The target is a MerR family transcriptional regulator from Actinomycetota.

Target sequence: MSRKDDARTFLISVAAELAGMHAQTLRTYDRLGLVSPQRTSGGGRRYSQHDVDLLREVQRLSQDEGVNLAGIKRIIELTNQVEALQARVAELSAEVEQLRKPSTALVLWQPGARRAR

Starting nanobody, numbered sequentially along its chain: EVQLVESGGGLVQPGGSLRLSCAASGFWSIFYSYSWVRQAPGKGLEWVATIFSLQAYTFYVDSVKGRFTISRDNAKKSLYLQMNSLRAEDTAVYYCARRKLGPGIPGDLDAIDHRGQGTLVTVSS

A model of the two together, with the target as the first chain:
Amino acid sequence: MSRKDDARTFLISVAAELAGMHAQTLRTYDRLGLVSPQRTSGGGRRYSQHDVDLLREVQRLSQDEGVNLAGIKRIIELTNQVEALQARVAELSAEVEQLRKPSTALVLWQPGARRAR
Amino acid sequence: EVQLVESGGGLVQPGGSLRLSCAASGFWSIFYSYSWVRQAPGKGLEWVATIFSLQAYTFYVDSVKGRFTISRDNAKKSLYLQMNSLRAEDTAVYYCARRKLGPGIPGDLDAIDHRGQGTLVTVSS
Repeated sequence: MSRKDDARTFLISVAAELAGMHAQTLRTYDRLGLVSPQRTSGGGRRYSQHDVDLLREVQRLSQDEGVNLAGIKRIIELTNQVEALQARVAELSAEVEQLRKPSTALVLWQPGARRAR
Repeated sequence: EVQLVESGGGLVQPGGSLRLSCAASGFWSIFYSYSWVRQAPGKGLEWVATIFSLQAYTFYVDSVKGRFTISRDNAKKSLYLQMNSLRAEDTAVYYCARRKLGPGIPGDLDAIDHRGQGTLVTVSS
């Protein structure tokens, strides 16, 4: 059982400070499904470093580029989808390559055999 | 306006290890994917590894799988390549590269929009 994701989590107050945002904004982004932190067994929000990085980028897109939150949510969803599909393509390509491996064919083939007409 | 600076190259014996680092200055975003590419003496550019943006999927050329590990640290605007079990064939100038935004095949060299000056790795007895 791996616990590495818990080793670098932050309470909402710390995450807000790291992201340069108010804690209320973080709660709003969670409710909108824009950036959703892990929950403790007691229901408290725990933000990973990845969550903080994402919060910073959401703020940059919203404040500096004027992308509305619905647009940002769509960008995140589509990016995740593209990355998952490309990872699946890479997995399937590796499987195809394994199935084409010639090692079994070499074992069965007799070197030097000539074709009779 | 991004600038990428590689470091950590050097001379190492076969079977040895090196850790390459790449520090970015200027624009960095978690929506960018990053790659390591290399150029062996007298050869063209070869893709080595890619790490994707949000989900951080990793991809490697077959010759380095199980030996090399790509990673990123968005807070430090840094990309890394841990190279273990080095072989003479790994001798090359290694470049850190940022990929264009949007979808692309992990090994597509035409997707690179910026790269650094490179760091030389020599694997020799």

All structures and binding outcomes here are computed predictions, not laboratory measurements.

## Arginine at 57

What does Y57R do to the binder, whose CDR2 tyrosine rests against the target's E83, A84 and A87?

The modelled interaction stays about the same, and the starting design remains the baseline. R57 only grazes A87, but the binder shifts, giving CDR3 new contacts with target Q86, V89 and A90. These may offset the lost tyrosine packing.

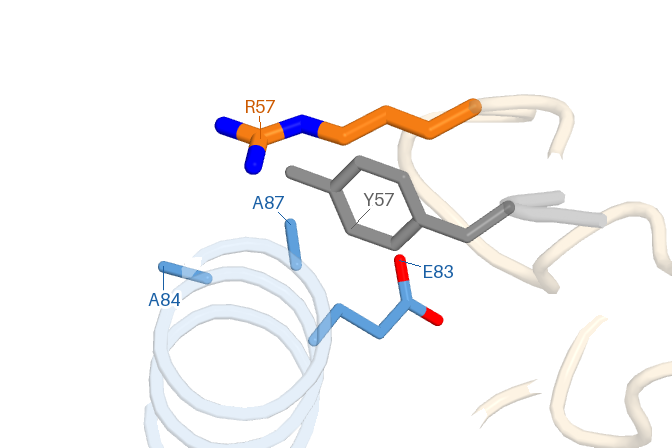
Y57R, with the old side chain gray, the new one orange and target E83, A84 and A87 blue. Only one of the repeated predictions is pictured each time, with dashes for its possible hydrogen bonds; the text follows the consensus of the predictions, so the two can differ.

## An edit in each CDR

How do F31R, F52M and I105L fare together? Binder F31 lies against target E57, L61, I75, I76 and T79, F52 meets E83 and Q86, and I105 brushes Q86.

Predicted binding hardly changes, so the baseline stands. R31 trades the hydrophobic patch for a salt bridge to E57, though it sits near the target's like-charged R60. M52 keeps only Q86, L105 reaches target V89, and binder I30 leaves target L54. Gains and losses may cancel.

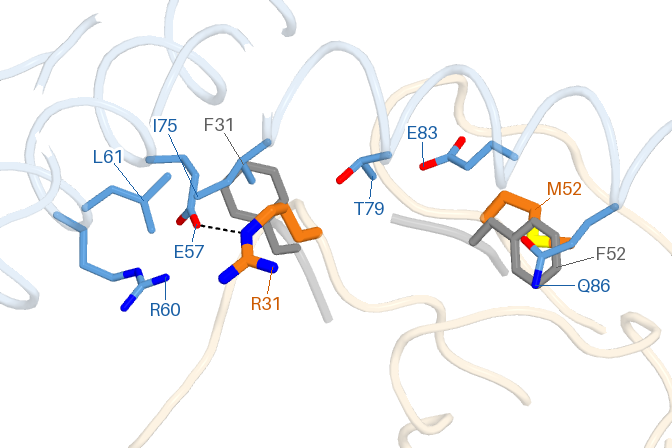
F31R and F52M beside target E57, R60, L61, E83 and Q86.

## Threonine at 52

What happens when F52T removes the binder ring that leans on target E83 and Q86?

The modelled interaction gets stronger, and this mutant becomes the baseline. T52 both touches E83 and hydrogen bonds to it. Binder Q55 also settles against E83, while binder L54 and Y57 lose target N80 and A84, respectively. A small hydroxyl side chain probably suits the glutamate better than a phenyl ring does.

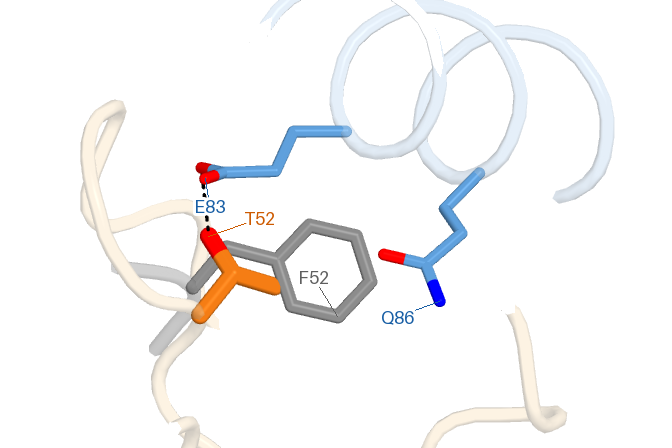
F52T with target E83 and Q86.

## Aspartate at 54

Binder L54 nestles against target I76 and T79, with backbone hydrogen bonds to H50 and E83. What follows from L54D?

The modelled interaction gets much weaker, and the edit is dropped. No reliable pose emerges, so the new contacts are unknown. Aspartate likely pays a penalty for bringing its charge close to hydrophobic I76 and acidic E83.

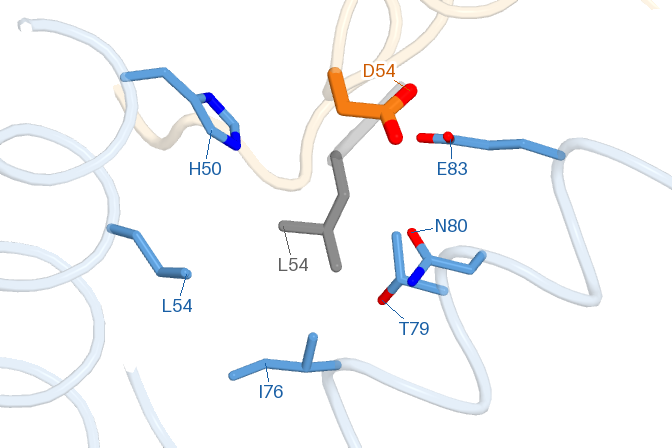
Binder L54D near target H50, I76, T79 and E83.

## Two tyrosines and a valine

What comes of I30Y, F31Y and L54V? Binder I30 touches target H50, D53, L54 and E57, while binder F31 and L54 share the patch around I76 and T79.

Predicted binding falls sharply, leaving the baseline in place. The mutant cannot be positioned with confidence. The tyrosines may crowd the target's helices and valine may reach less far than leucine, but these effects cannot be separated.

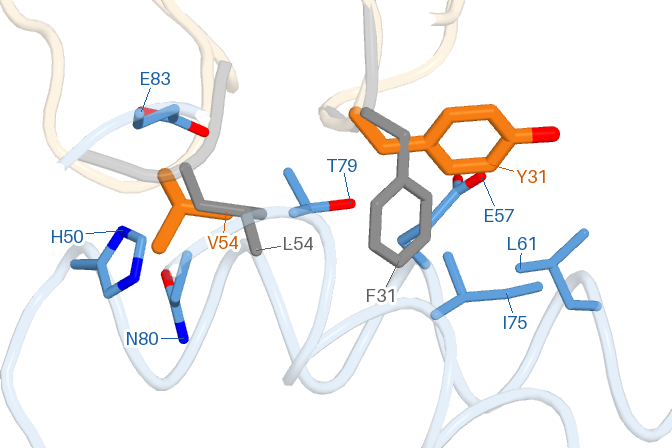
F31Y and L54V laid onto the earlier pose, near target E57, L61, T79 and E83.

## Positions 29, 30 and 54

How does the binder respond to S29I, I30V and L54N? Its S29 hydrogen bonds to target E57, I30 rests along the same stretch, and its L54 contacts I76 and T79.

A far weaker modelled interaction results, and none of the edits is kept. Without a dependable pose, only chemistry offers clues: isoleucine lacks serine's hydroxyl, valine shortens a packing side chain, and asparagine makes a hydrophobic position polar.

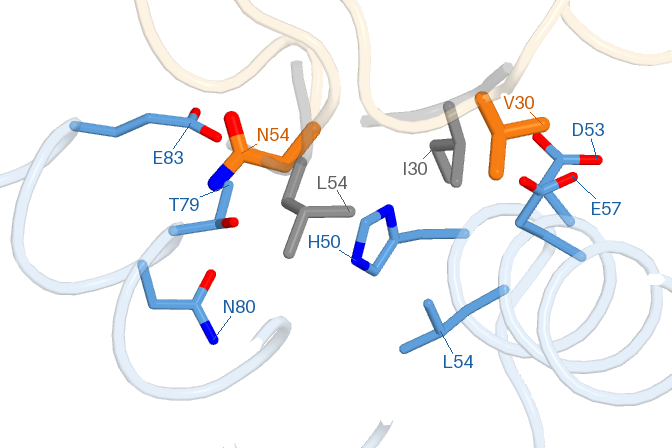
L54N and I30V laid onto the earlier pose, near target D53, E57, T79 and E83.

## Positions 27, 31 and 104

What about F27Y, F31Y and G104L? Binder F27 leans on target R60, F31 covers the patch including L61 and I75, and the G104 backbone bonds to Q86.

The modelled interaction weakens greatly, so the baseline holds. The mutant's placement is too uncertain to read contacts from. Burying a hydroxyl at binder position 31 could be costly, though either other edit might contribute.

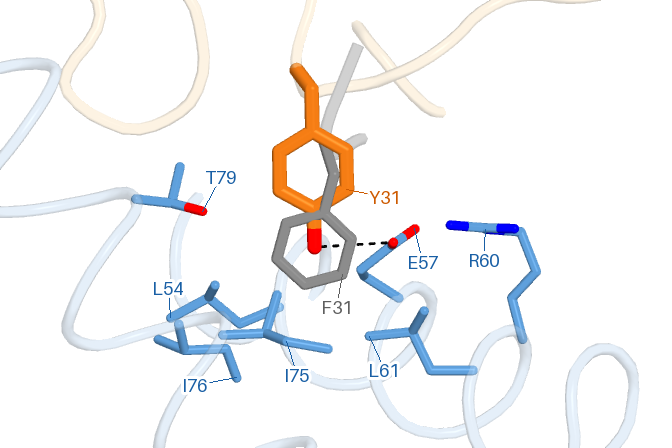
F31Y among target E57, L61, I75, I76 and T79.

## Arginine and glycine in CDR2

Binder S53 hydrogen bonds to target E83, and its neighbor L54 sits on I76 and T79. What is the effect of S53R with L54G?

Much weaker binding is predicted, and both edits are discarded. No trustworthy pose is found. Glycine removes the leucine's packing surface and may loosen the loop, while arginine may be too bulky here despite carrying the opposite charge to E83.

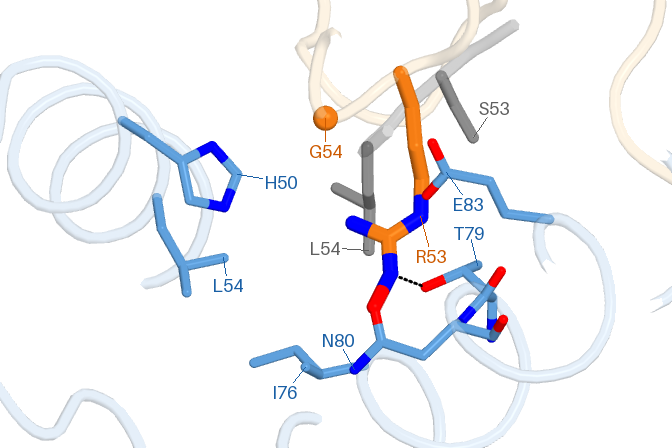
S53R and L54G beside target I76, T79, N80 and E83.

## Two phenylalanines replaced

Where do F31H and F59L lead, given that binder F31 covers target L61, I75 and I76, and F59 lies along Q86, A87 and A90?

They make the modelled interaction far weaker and are not carried forward. There is no convincing pose to inspect. Histidine may be too polar for the patch while lacking arginine's reach and dependable charge for pairing with target E57, but F59L could share the blame.

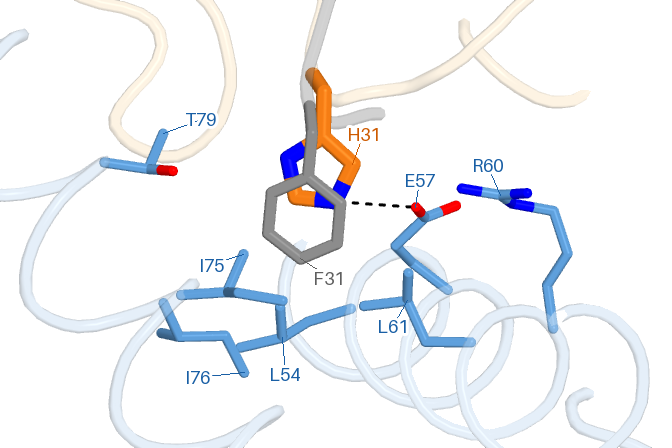
F31H facing target E57, L61, I75 and I76.

## Neighbors in CDR3

What changes with P103D and G104L? Both original binder residues make backbone hydrogen bonds to target Q86, and the proline also touches V82.

This pair strengthens the modelled interaction and joins F52T in the baseline. D103 keeps its backbone bond but leaves V82, and L104 exchanges its bond for packing against target L85. That hydrophobic contact may explain the gain, although neither edit is tested alone. G104L also appears in the much weaker mutant with F27Y and F31Y, so its companions seem to matter.

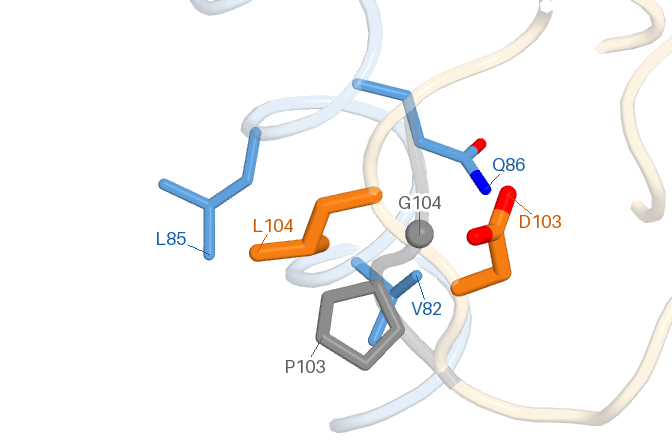
G104L and P103D with target V82, L85 and Q86, the old binder laid onto the new pose.

## Glycine at 55

Binder Q55 hydrogen bonds to target N80 and meets E83 through packing and a backbone bond. How does Q55G compare?

The modelled interaction gets weaker, so glutamine stays. G55 scarcely reaches E83, and binder L54 now presses against N80 and E83. That extra packing apparently cannot replace the glutamine's polar contacts.

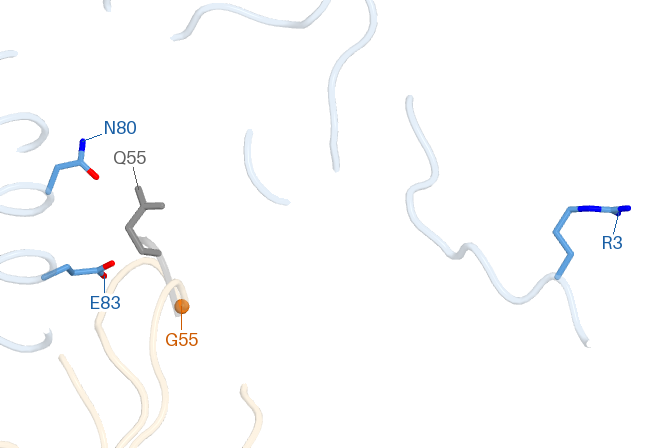
Q55G next to target N80 and E83.

## Three edits along CDR2

What do S53G, Y57L and F59M bring? Binder S53 bonds to target E83 through side chain and backbone, Y57 touches E83 and A87, and F59 now touches only A90.

The modelled interaction grows stronger, and all three enter the baseline. G53 retains the backbone bond, L57 stays against E83, and M59 spans Q86, A87 and A90. Binder Q55 bonds to the backbone of target N80 while losing its E83 packing, and L104 gains target V82. Smaller or more flexible residues may seat the loop better on the helix, though no single edit can be credited.

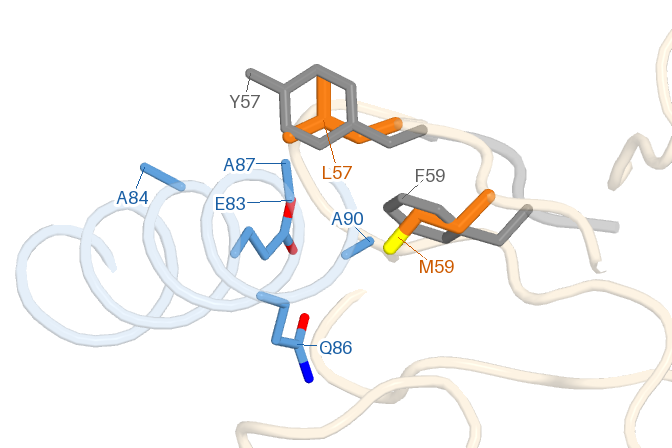
F59M and Y57L along target E83, Q86, A87 and A90.

## Positions 33 and 54

What results from S33N with L54A, when binder S33 only skims target Q86 and binder L54 fits against I76, T79 and N80?

Predicted binding drops steeply, and the baseline is retained. N33 hydrogen bonds to Q86, and binder N74 to target D53, but A54 keeps only its backbone bond to E83. Binder Q55 trades its N80 bond for E83 packing, while L57 loses E83 and L104 loses V82. Removing the leucine is the likelier cause, in line with L54D.

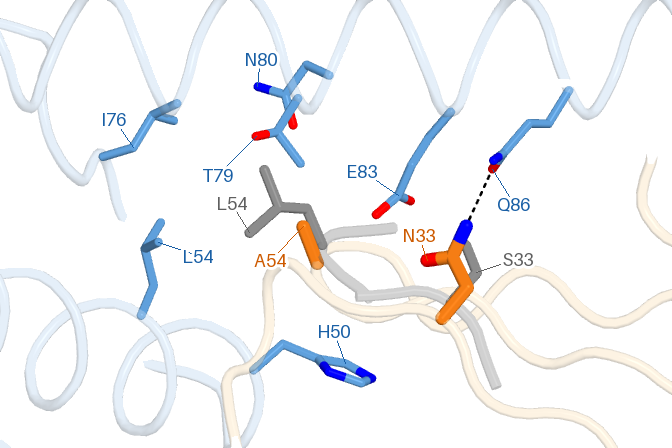
L54A and S33N near target I76, T79, N80, E83 and Q86.

## Phenylalanine at 55

What does Q55F do, replacing a binder side chain that hydrogen bonds to the backbone of target N80?

It leaves the modelled interaction much weaker and is set aside. F55 rests on N80 and E83 and keeps its backbone bond to E83, but the N80 bond is gone. Together with Q55G, this suggests that hydrogen bonding matters more here than bulk.

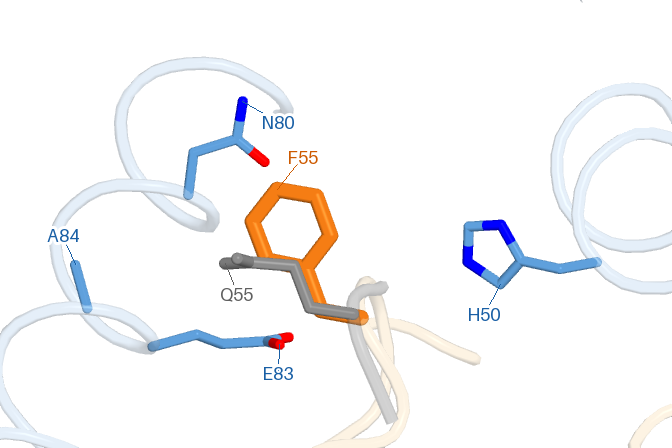
Q55F among target H50, N80, E83 and A84.

## Histidine at 29

Binder S29 makes a hydrogen bond to target E57. How does S29H turn out?

The modelled interaction weakens, and serine is kept. H29 lies against E57 and hydrogen bonds to both it and target R60, so the contacts do not explain the decline.

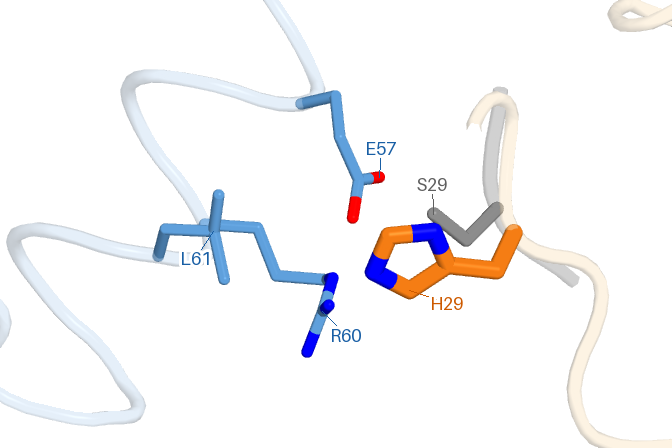
S29H beside target E57, R60 and L61.

## What the predictions favor

The best design carries F52T, S53G, Y57L, F59M, P103D and G104L. Its modelled interaction is much stronger than the starting design's, and its interface is predicted with moderate confidence.

Final nanobody: EVQLVESGGGLVQPGGSLRLSCAASGFWSIFYSYSWVRQAPGKGLEWVATITGLQALTMYVDSVKGRFTISRDNAKKSLYLQMNSLRAEDTAVYYCARRKLGDLIPGDLDAIDHRGQGTLVTVSS

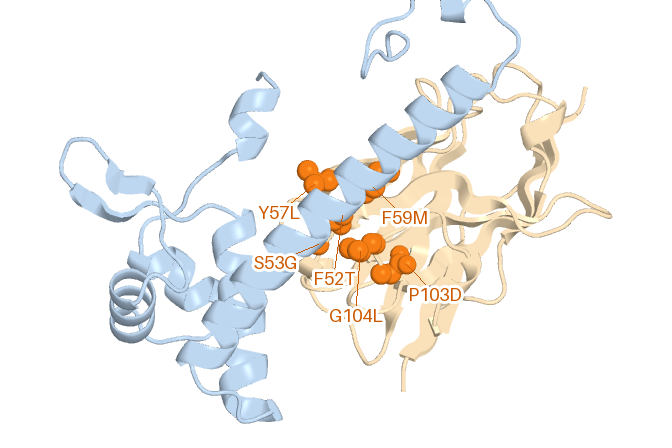
The final complex, with the target pale blue, the binder pale orange and side chains that differ from the start as orange spheres.

What does this target want from a binder? The predictions favor hydrophobic cover for the target's helical patch of L61, I75, I76 and T79, supplied by binder F31 and L54. Every mutant replacing that leucine fares far worse, though only aspartate is tested alone. Position 31 is less clear: arginine is tolerated in one combination, while tyrosine and histidine appear only in mutants with much weaker predicted binding.

Around target N80 and E83, the predictions favor hydrogen bonds from a small hydroxyl side chain at binder 52, the backbone of 53 to 55, and glutamine at 55. Along the target helix from V82 to A90, they favor nonaromatic hydrophobic residues such as binder L57, M59 and L104, each supported only as part of a group.

The changes to avoid are shrinking binder 54 or making it polar, putting glycine or phenylalanine at 55, and enlarging the serine at 29. Extra contacts alone do not ensure a stronger modelled interaction.